# Tuning a minibinder against a DOMON-like protein

The target is a DOMON-like domain-containing protein from Synechococcales.

Target sequence: MSRQHRSLHPFEASADAEAFSLEAWISRFPGRLQIRYRLAGPMDQLVLPPPAGQPRRRDQLWQSTCFEAFVAHAGQPAYWEVNLSPSGDWNVYRLAGYRAGLEAETGCRSVVSEVKRQPGLLSVDLSLDLAPWFGEAQALDMAVTAVLEHKGETLSYWALAHAGPEADFHDRRGFLLQLQVP

Starting minibinder: MSAEAFREYYMVVPASLAPEFFRLKAEFRARHPGLEGPEFRLAFYLFLREHLGEAVKLRRRRLH

The predicted pose of the binder on its target:
Amino acid sequence: MSRQHRSLHPFEASADAEAFSLEAWISRFPGRLQIRYRLAGPMDQLVLPPPAGQPRRRDQLWQSTCFEAFVAHAGQPAYWEVNLSPSGDWNVYRLAGYRAGLEAETGCRSVVSEVKRQPGLLSVDLSLDLAPWFGEAQALDMAVTAVLEHKGETLSYWALAHAGPEADFHDRRGFLLQLQVP
Amino acid sequence: MSAEAFREYYMVVPASLAPEFFRLKAEFRARHPGLEGPEFRLAFYLFLREHLGEAVKLRRRRLH
């Protein structure tokens, strides 16, 4: 299947967000999803959780700098939220519909990542094994997003699109990536 | 507003004011080297409001 490239955009043009640009590359394989995030800008102006010795599943990663993906079977209301901290810690949640029925997706046992930290570039690669939680492969609607925590403890919210009056990554109108069965 | 209640929000400064924002941030940080977390956020917001007025906007955080 084709590799897709997208630029992410902050919800608002703000002083903090202006210093950064964010791009993602998305590839789907049988039973697997790969996402590469490249964040360009002054890394010394971001709050970056330090590398974890052993990355693990953790809640509330979105409270700091966090790279995310939202994955739905095409045309279905249920979806998964994938969180990846620059520390390597991760989580995957299943939701029954818009912000409803949130619970950990225990079928997902790991999210493999590689994080490279340079003064002007943060590179985050993640691989999500879909086979343990999927029966029959289906087309996917997806969003890729990020929360950036800036020093000074301000936030910026980055997505493919912001369809509403507030930053809201769960808004299905932002699931603009369409990924066919590989 | 308490520092804890302020956790529900984040501030936005327009990109057109970026040089002044970063100058004020550096000044505030230098004056308050031990202030961190929610207390820093609230105090810095009030400081920015004092210097930039209504140009500093407050937005509600979305959890998740």

Every structure and effect described here comes from computational prediction of the binding interface, not from experiment.

## Round 1

What does A15R + F22Y + L63P do to the starting design? The binder's A15 rests against target A13, S14 and E18, its F22 touches target A15, and its L63 backbone hydrogen-bonds to target R99.

Result: The combination is predicted to be very damaging. No reliable binding arrangement emerges, so no single substitution can be blamed. The starting sequence remains the working design.

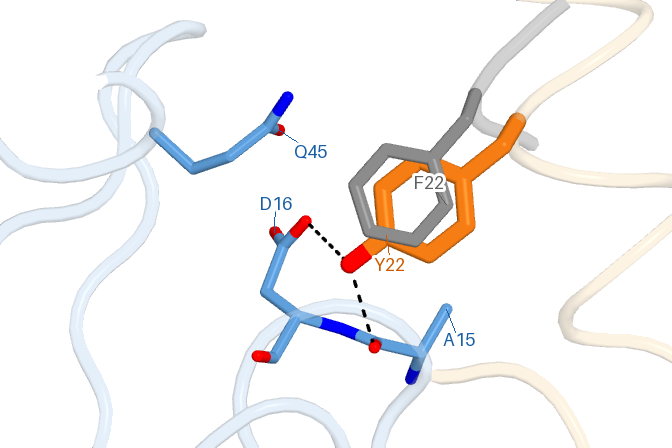
F22Y beside target A15, D16 and Q45, with the old side chain gray, the new one orange and target residues blue. In every panel, a dashed line is a polar contact in that particular model; a bond that most other predictions lack is treated as absent in the text.

## Round 2

How does F21Y + K25R fare in the second helix? F21 lies against target A15 and D16, while K25 touches target K151 and G152 and hydrogen-bonds to the K151 backbone.

Result: This pair is predicted to be highly advantageous and becomes the working design. Y21 keeps the ring contacts and adds a hydrogen bond to target D16. R25 forms a salt bridge with D16 and a hydrogen bond to target Q45. Two partners converging on one carboxylate probably explain the gain.

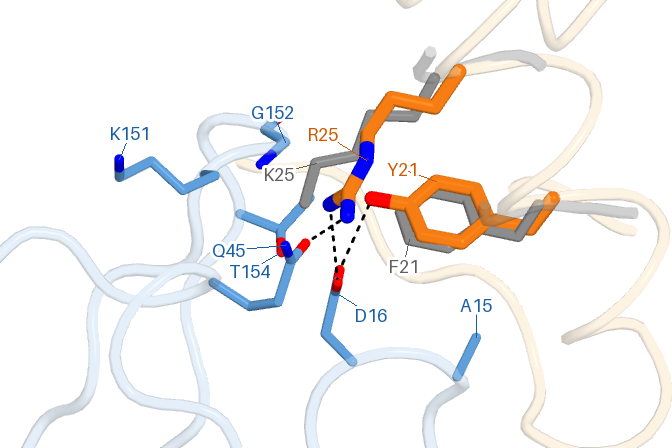
K25R and F21Y with target A15, D16, Q45, K151, G152 and T154.

## Round 3

What follows from P14K + R41Q? P14 only grazes target residues 13–15, while R41 leans on target E153 and forms a salt bridge with it.

Result: The change is predicted to be severely harmful, leaving no dependable model of the complex. Glutamine gives up the positive charge, and losing proline may loosen the binder's loop. Either could matter.

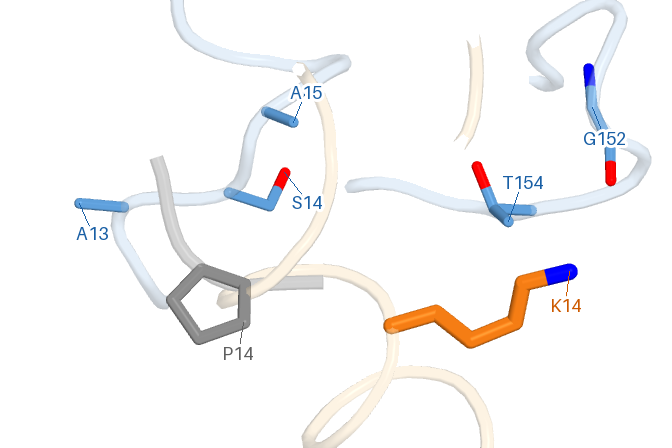
P14K laid onto the earlier pose, near target A13, S14, A15, G152 and T154.

## Round 4

What about R59N + R62P + L63E near the C-terminus? R59 forms a salt bridge with target E12. R62 pairs with target E166 and contacts Y157 and A167, but sits near the target's positively charged R99. L63 touches target W62 and hydrogen-bonds through its backbone to R99.

Result: The trio is predicted to be helpful and is carried forward. N59 hydrogen-bonds to E12, and the binder's K57 picks up the salt bridge. P62 nestles against Y157 and A167, E63 keeps the backbone bond, and binder M11 gains a backbone bond to target T154. Less positive charge near R99 may contribute.

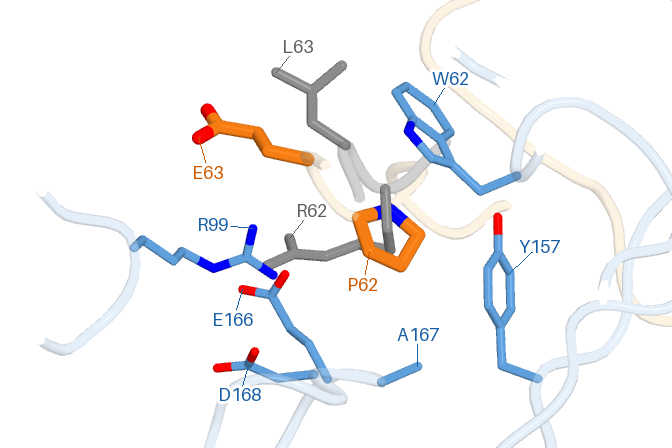
R62P and L63E with target W62, R99, Y157, E166, A167 and D168.

## Round 5

What happens with A18E + F40Y? The binder's A18 sits against target A15, and F40 against target E153.

Result: The model no longer places the binder reliably, and the pair is predicted to be very harmful. Glutamate may crowd a snug spot near the target's acidic D16, though the tyrosine could also be responsible.

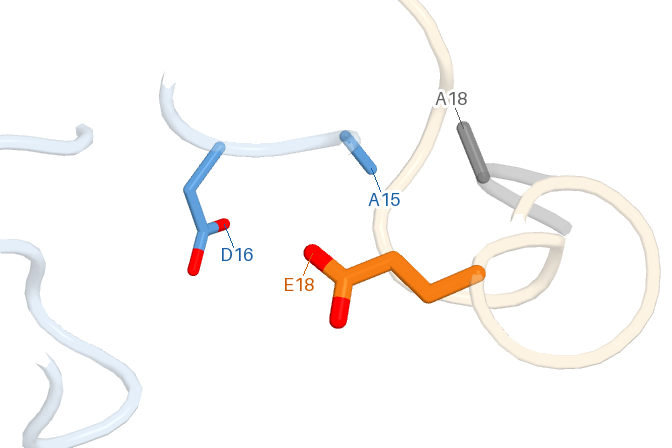
A18E beside target A15 and D16.

## Round 6

How does the interface respond to A15H + R25H + K57Y? The binder's A15 shares a backbone hydrogen bond with target A13 and touches E18. R25 engages target D16, Q45 and K151, and K57 pairs with target E12.

Result: This set is predicted to be highly damaging. The binder docks differently, with H15 at target E81, Y93 and L102, H25 on target T154 and L155, and Y57 without a lasting partner. Giving up two salt bridges plausibly destabilizes the earlier arrangement.

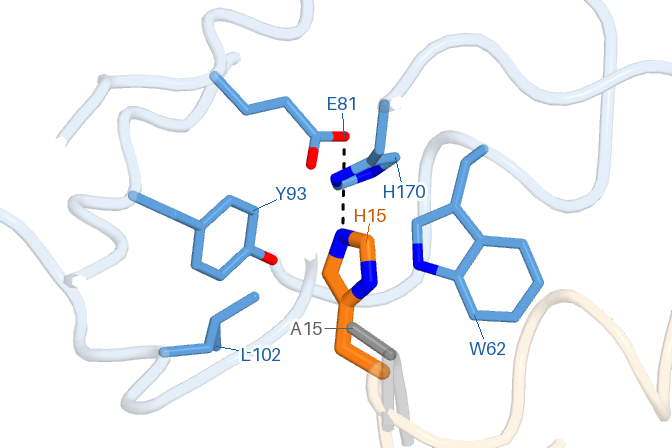
A15H with target W62, E81, Y93, L102 and H170, the old binder laid onto the new pose.

## Round 7

What comes of A15R + A18R + H64N? The two binder alanines lie along the target's 13–18 stretch. H64 contacts target W62 and Y93, with hydrogen bonds to W62 and R99.

Result: Together they are predicted to be severely damaging, and no credible complex forms. Arginine might seem suited to the acidic residues nearby, but there may be too little room where the backbones approach. Losing the histidine ring is another possible cause.

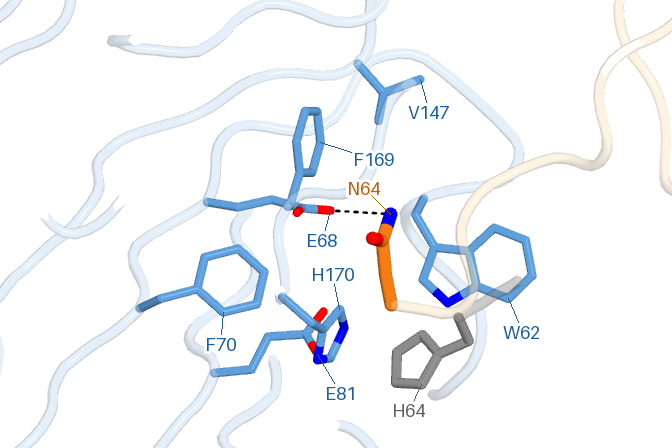
H64N among target W62, E68, F70, E81, V147, F169 and H170.

## Round 8

What is the effect of Y21F + E63L, which restores two starting residues? Y21 touches target A15 and hydrogen-bonds to D16, while the E63 backbone bonds to target R99.

Result: The reversal is predicted to be strongly harmful. F21 keeps its packing but cannot hydrogen-bond to D16. L63 retains the backbone bond, while binder M11 and R29 lose theirs to target T154 and K151. The missing hydroxyl is a likely contributor, although it is not tested alone.

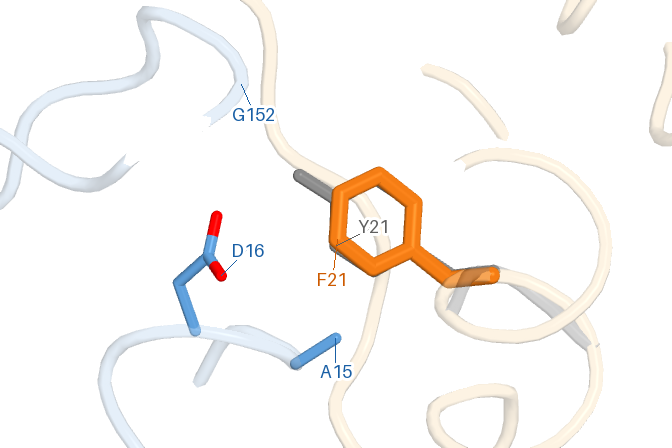
Y21F beside target A15, D16 and G152.

## Round 9

Where does Y10L + F40R + H64M lead? Y10 rests on target Y157, F40 on target E153, and H64 on target W62 and Y93.

Result: The substitutions are predicted to be harmful. L10 touches target L155 and Y157, R40 forms a salt bridge with E153, and M64 spreads across target W62, Y157 and residues 167–170. Binder R61 loses contact with L155. The new contacts look reasonable and do not readily explain the decline.

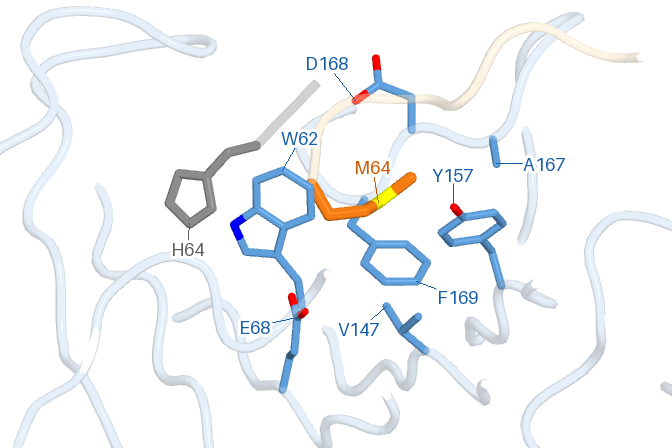
H64M with target W62, E68, V147, Y157, A167, D168 and F169.

## Round 10

How does M11L + R41V + R61M perform? All three positions face one target strand: the M11 backbone bonds to T154, R41 bonds to the E153 backbone, and R61 lies on L155.

Result: A very damaging effect is predicted, with no trustworthy placement of the binder. Valine cannot reproduce arginine's side-chain hydrogen bonds, which may be part of the reason.

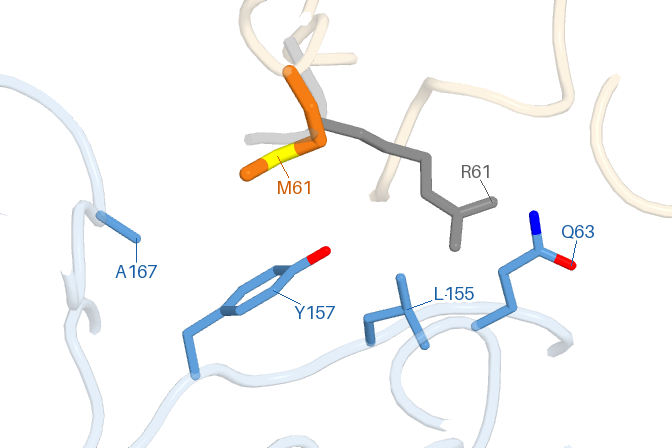
R61M laid onto the earlier pose, near target Q63, L155, Y157 and A167.

## Round 11

What does N59D + R61A change? N59 hydrogen-bonds to target E12, and R61 covers target L155.

Result: The pair is predicted to be extremely harmful, and the binder finds no convincing fit. Aspartate would face a like charge at E12, while alanine is probably too short to reach L155.

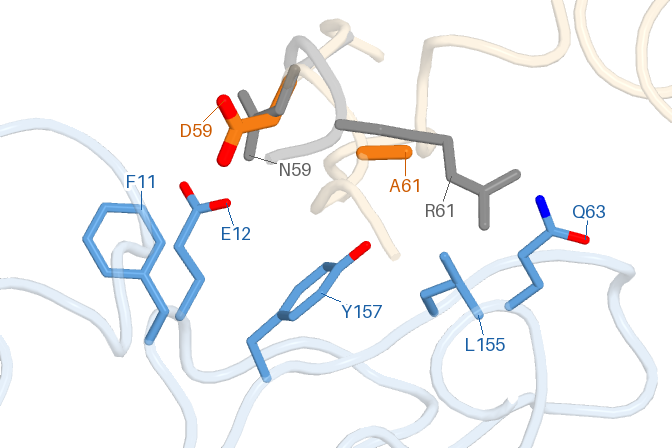
R61A and N59D laid onto the earlier pose, near target F11, E12, Q63, L155 and Y157.

## Round 12

What about F40M + F44Y in the third helix? F40 lies against target E153, and F44 just brushes target G152.

Result: Though conservative, the change is predicted to be very damaging. M40 still meets E153 and Y44 rests on G152, but the backbone bond from binder M11 to target T154 disappears. A small shift along the strand may be responsible.

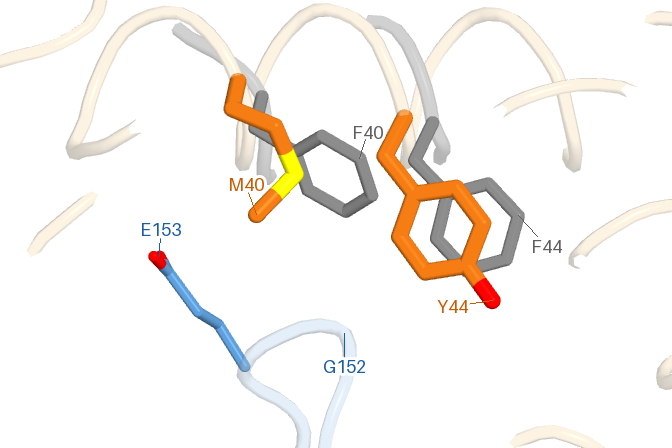
F40M and F44Y beside target G152 and E153.

## Round 13

How does R7K + M11I + K57R compare with the working design? R7 has no persistent target contact, the M11 backbone bonds to target T154, and K57 pairs with target E12.

Result: These swaps are predicted to be damaging. K7 stays out of contact and R57 keeps the salt bridge, but I11 touches T154 without the backbone bond. Binder R41 trades its bond to the target's E153 backbone for a salt bridge. New contacts around E153 apparently do not make up for the lost bonds.

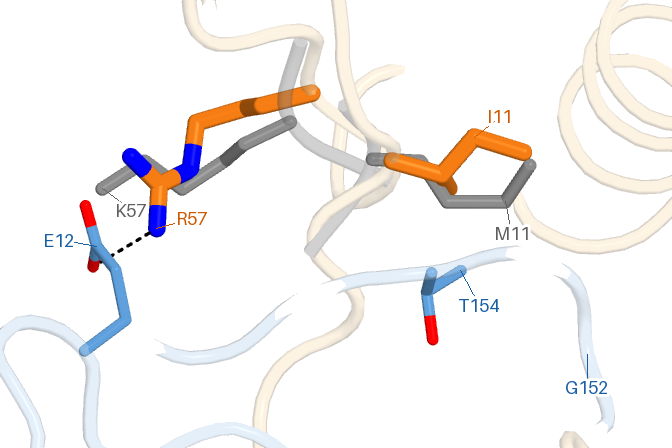
M11I and K57R with target E12, G152 and T154.

## Round 14

What happens with F44I + E63P? F44 makes only glancing contact with target G152, and E63 bonds to target R99 through its backbone.

Result: The pair is predicted to be tolerated, with little net change, and the working design stays as it is. I44 has no steady partner, while P63 keeps the backbone bond and also rests against R99. The bond evidently does not need a glutamate side chain.

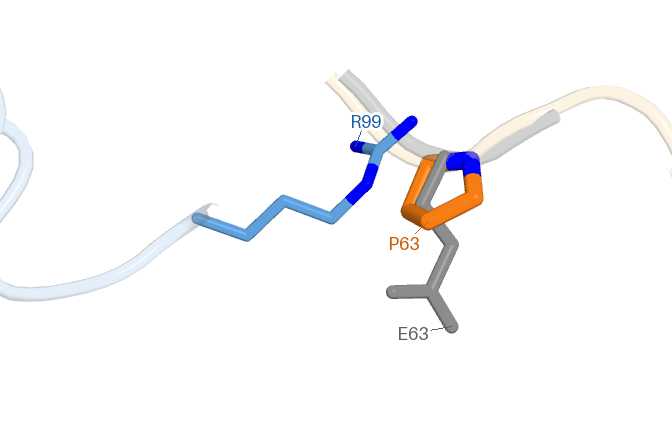
E63P beside target R99.

## Round 15

What does R25Q + P62F bring? R25 engages target D16, Q45 and K151, and P62 sits against target Y157 and A167.

Result: The prediction is of a severely harmful change, without a reliable bound structure. Glutamine cannot form the salt bridge to D16, and replacing proline may alter the shape of the binder's tail.

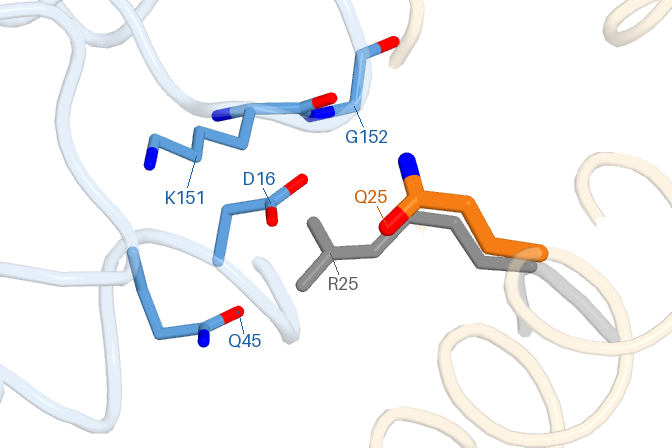
R25Q laid onto the earlier pose, near target D16, Q45, K151 and G152.

## Round 16

How does A3V + M11F fare? A3 has no lasting contact with the target, while the M11 backbone hydrogen-bonds to target T154.

Result: This pair is predicted to be advantageous and joins the working design. The binder's F11 preserves the backbone bond and adds packing against T154. V3 still makes no steady contact, so the ring is the likelier source of the gain, though the two are not separated.

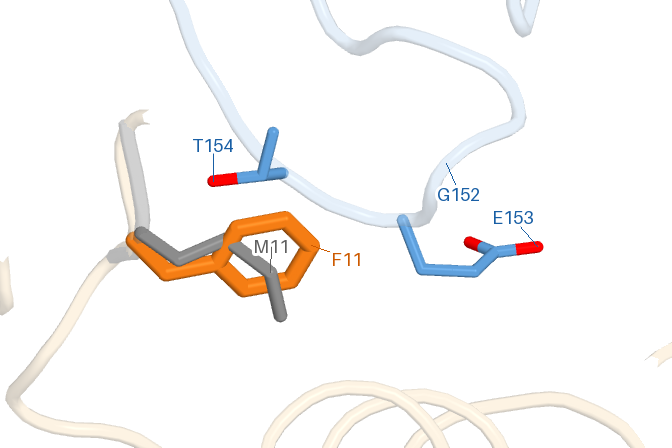
M11F with target G152, E153 and T154.

## Round 17

What follows from Y21K + H64S? Y21 touches target A15 and hydrogen-bonds to D16. H64 now lies on target W62 and hydrogen-bonds to target E81.

Result: The substitutions are predicted to be highly damaging, and no dependable complex appears. Lysine could in principle pair with D16, but both positions lose a ring that may be needed for packing.

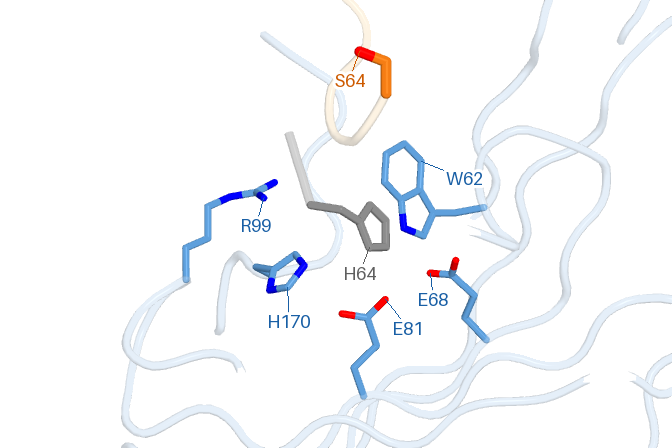
H64S laid onto the earlier pose, near target W62, E68, E81, R99 and H170.

## Round 18

What is the effect of Y10R + E63Q? Y10 covers target L155 and Y157, and the E63 backbone bonds to target R99.

Result: The pair is predicted to be very harmful. Q63 keeps its bond, and R10 still touches Y157 while forming a salt bridge with target E12. However, binder K57 loses its own bridge to E12, and binder F11 and R41 lose their bonds to target T154 and E153. R10 may be competing with K57 and disturbing the strand contacts.

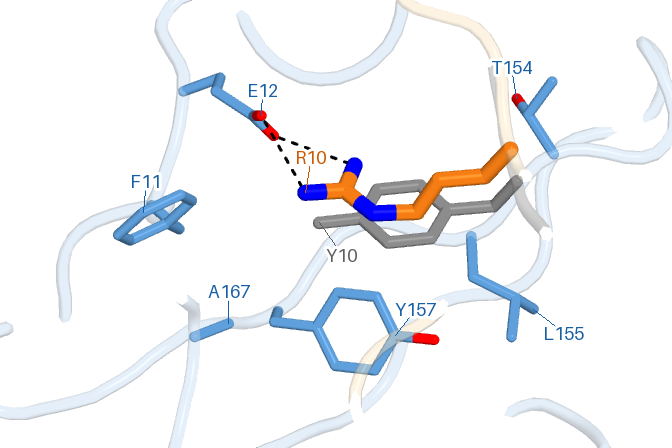
Y10R with target F11, E12, T154, L155, Y157 and A167.

## What this target wants

The best design comes from round 16 and is predicted to be far better than the start. It carries A3V + M11F + F21Y + K25R + R59N + R62P + L63E.

Final sequence: MSVEAFREYYFVVPASLAPEYFRLRAEFRARHPGLEGPEFRLAFYLFLREHLGEAVKLNRRPEH

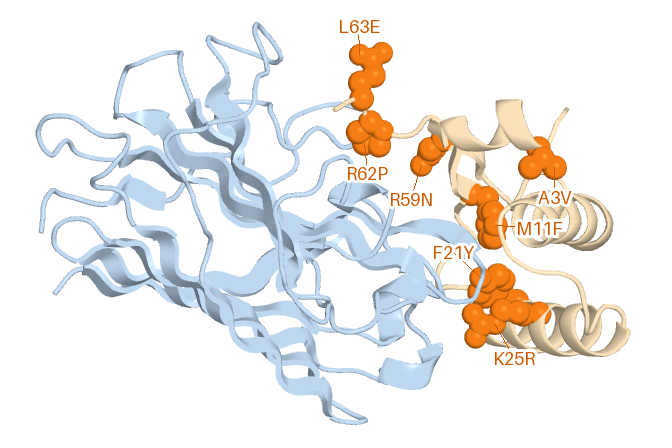
The whole final complex, with the target pale blue, the binder pale orange and side chains that differ from the start as orange spheres.

The predictions favor tyrosine at binder position 21 and arginine at 25, both engaging target D16. Nearby, they favor keeping the small alanines at binder positions 15 and 18, although larger residues were only tried alongside other substitutions.

Along the target's 151–157 stretch, the preferred binder has aromatic rings at 10, 11 and 40 and arginines at 41 and 61. The backbone bond from position 11 to target T154 looks especially worth protecting, since every variant that loses it fares worse.

Target E12 is best served by the binder's lysine at 57 and neutral asparagine at 59. In the binder's tail, the models favor proline at 62 against target Y157 and A167, and histidine at 64 against target W62 and E81. Position 63 bonds through its backbone and, like the lightly engaged 44, appears to allow some variation.

The predictions argue against crowding the target's 13–18 stretch, placing an acid opposite its E12, or trading ring packing and backbone hydrogen bonds for a new salt bridge.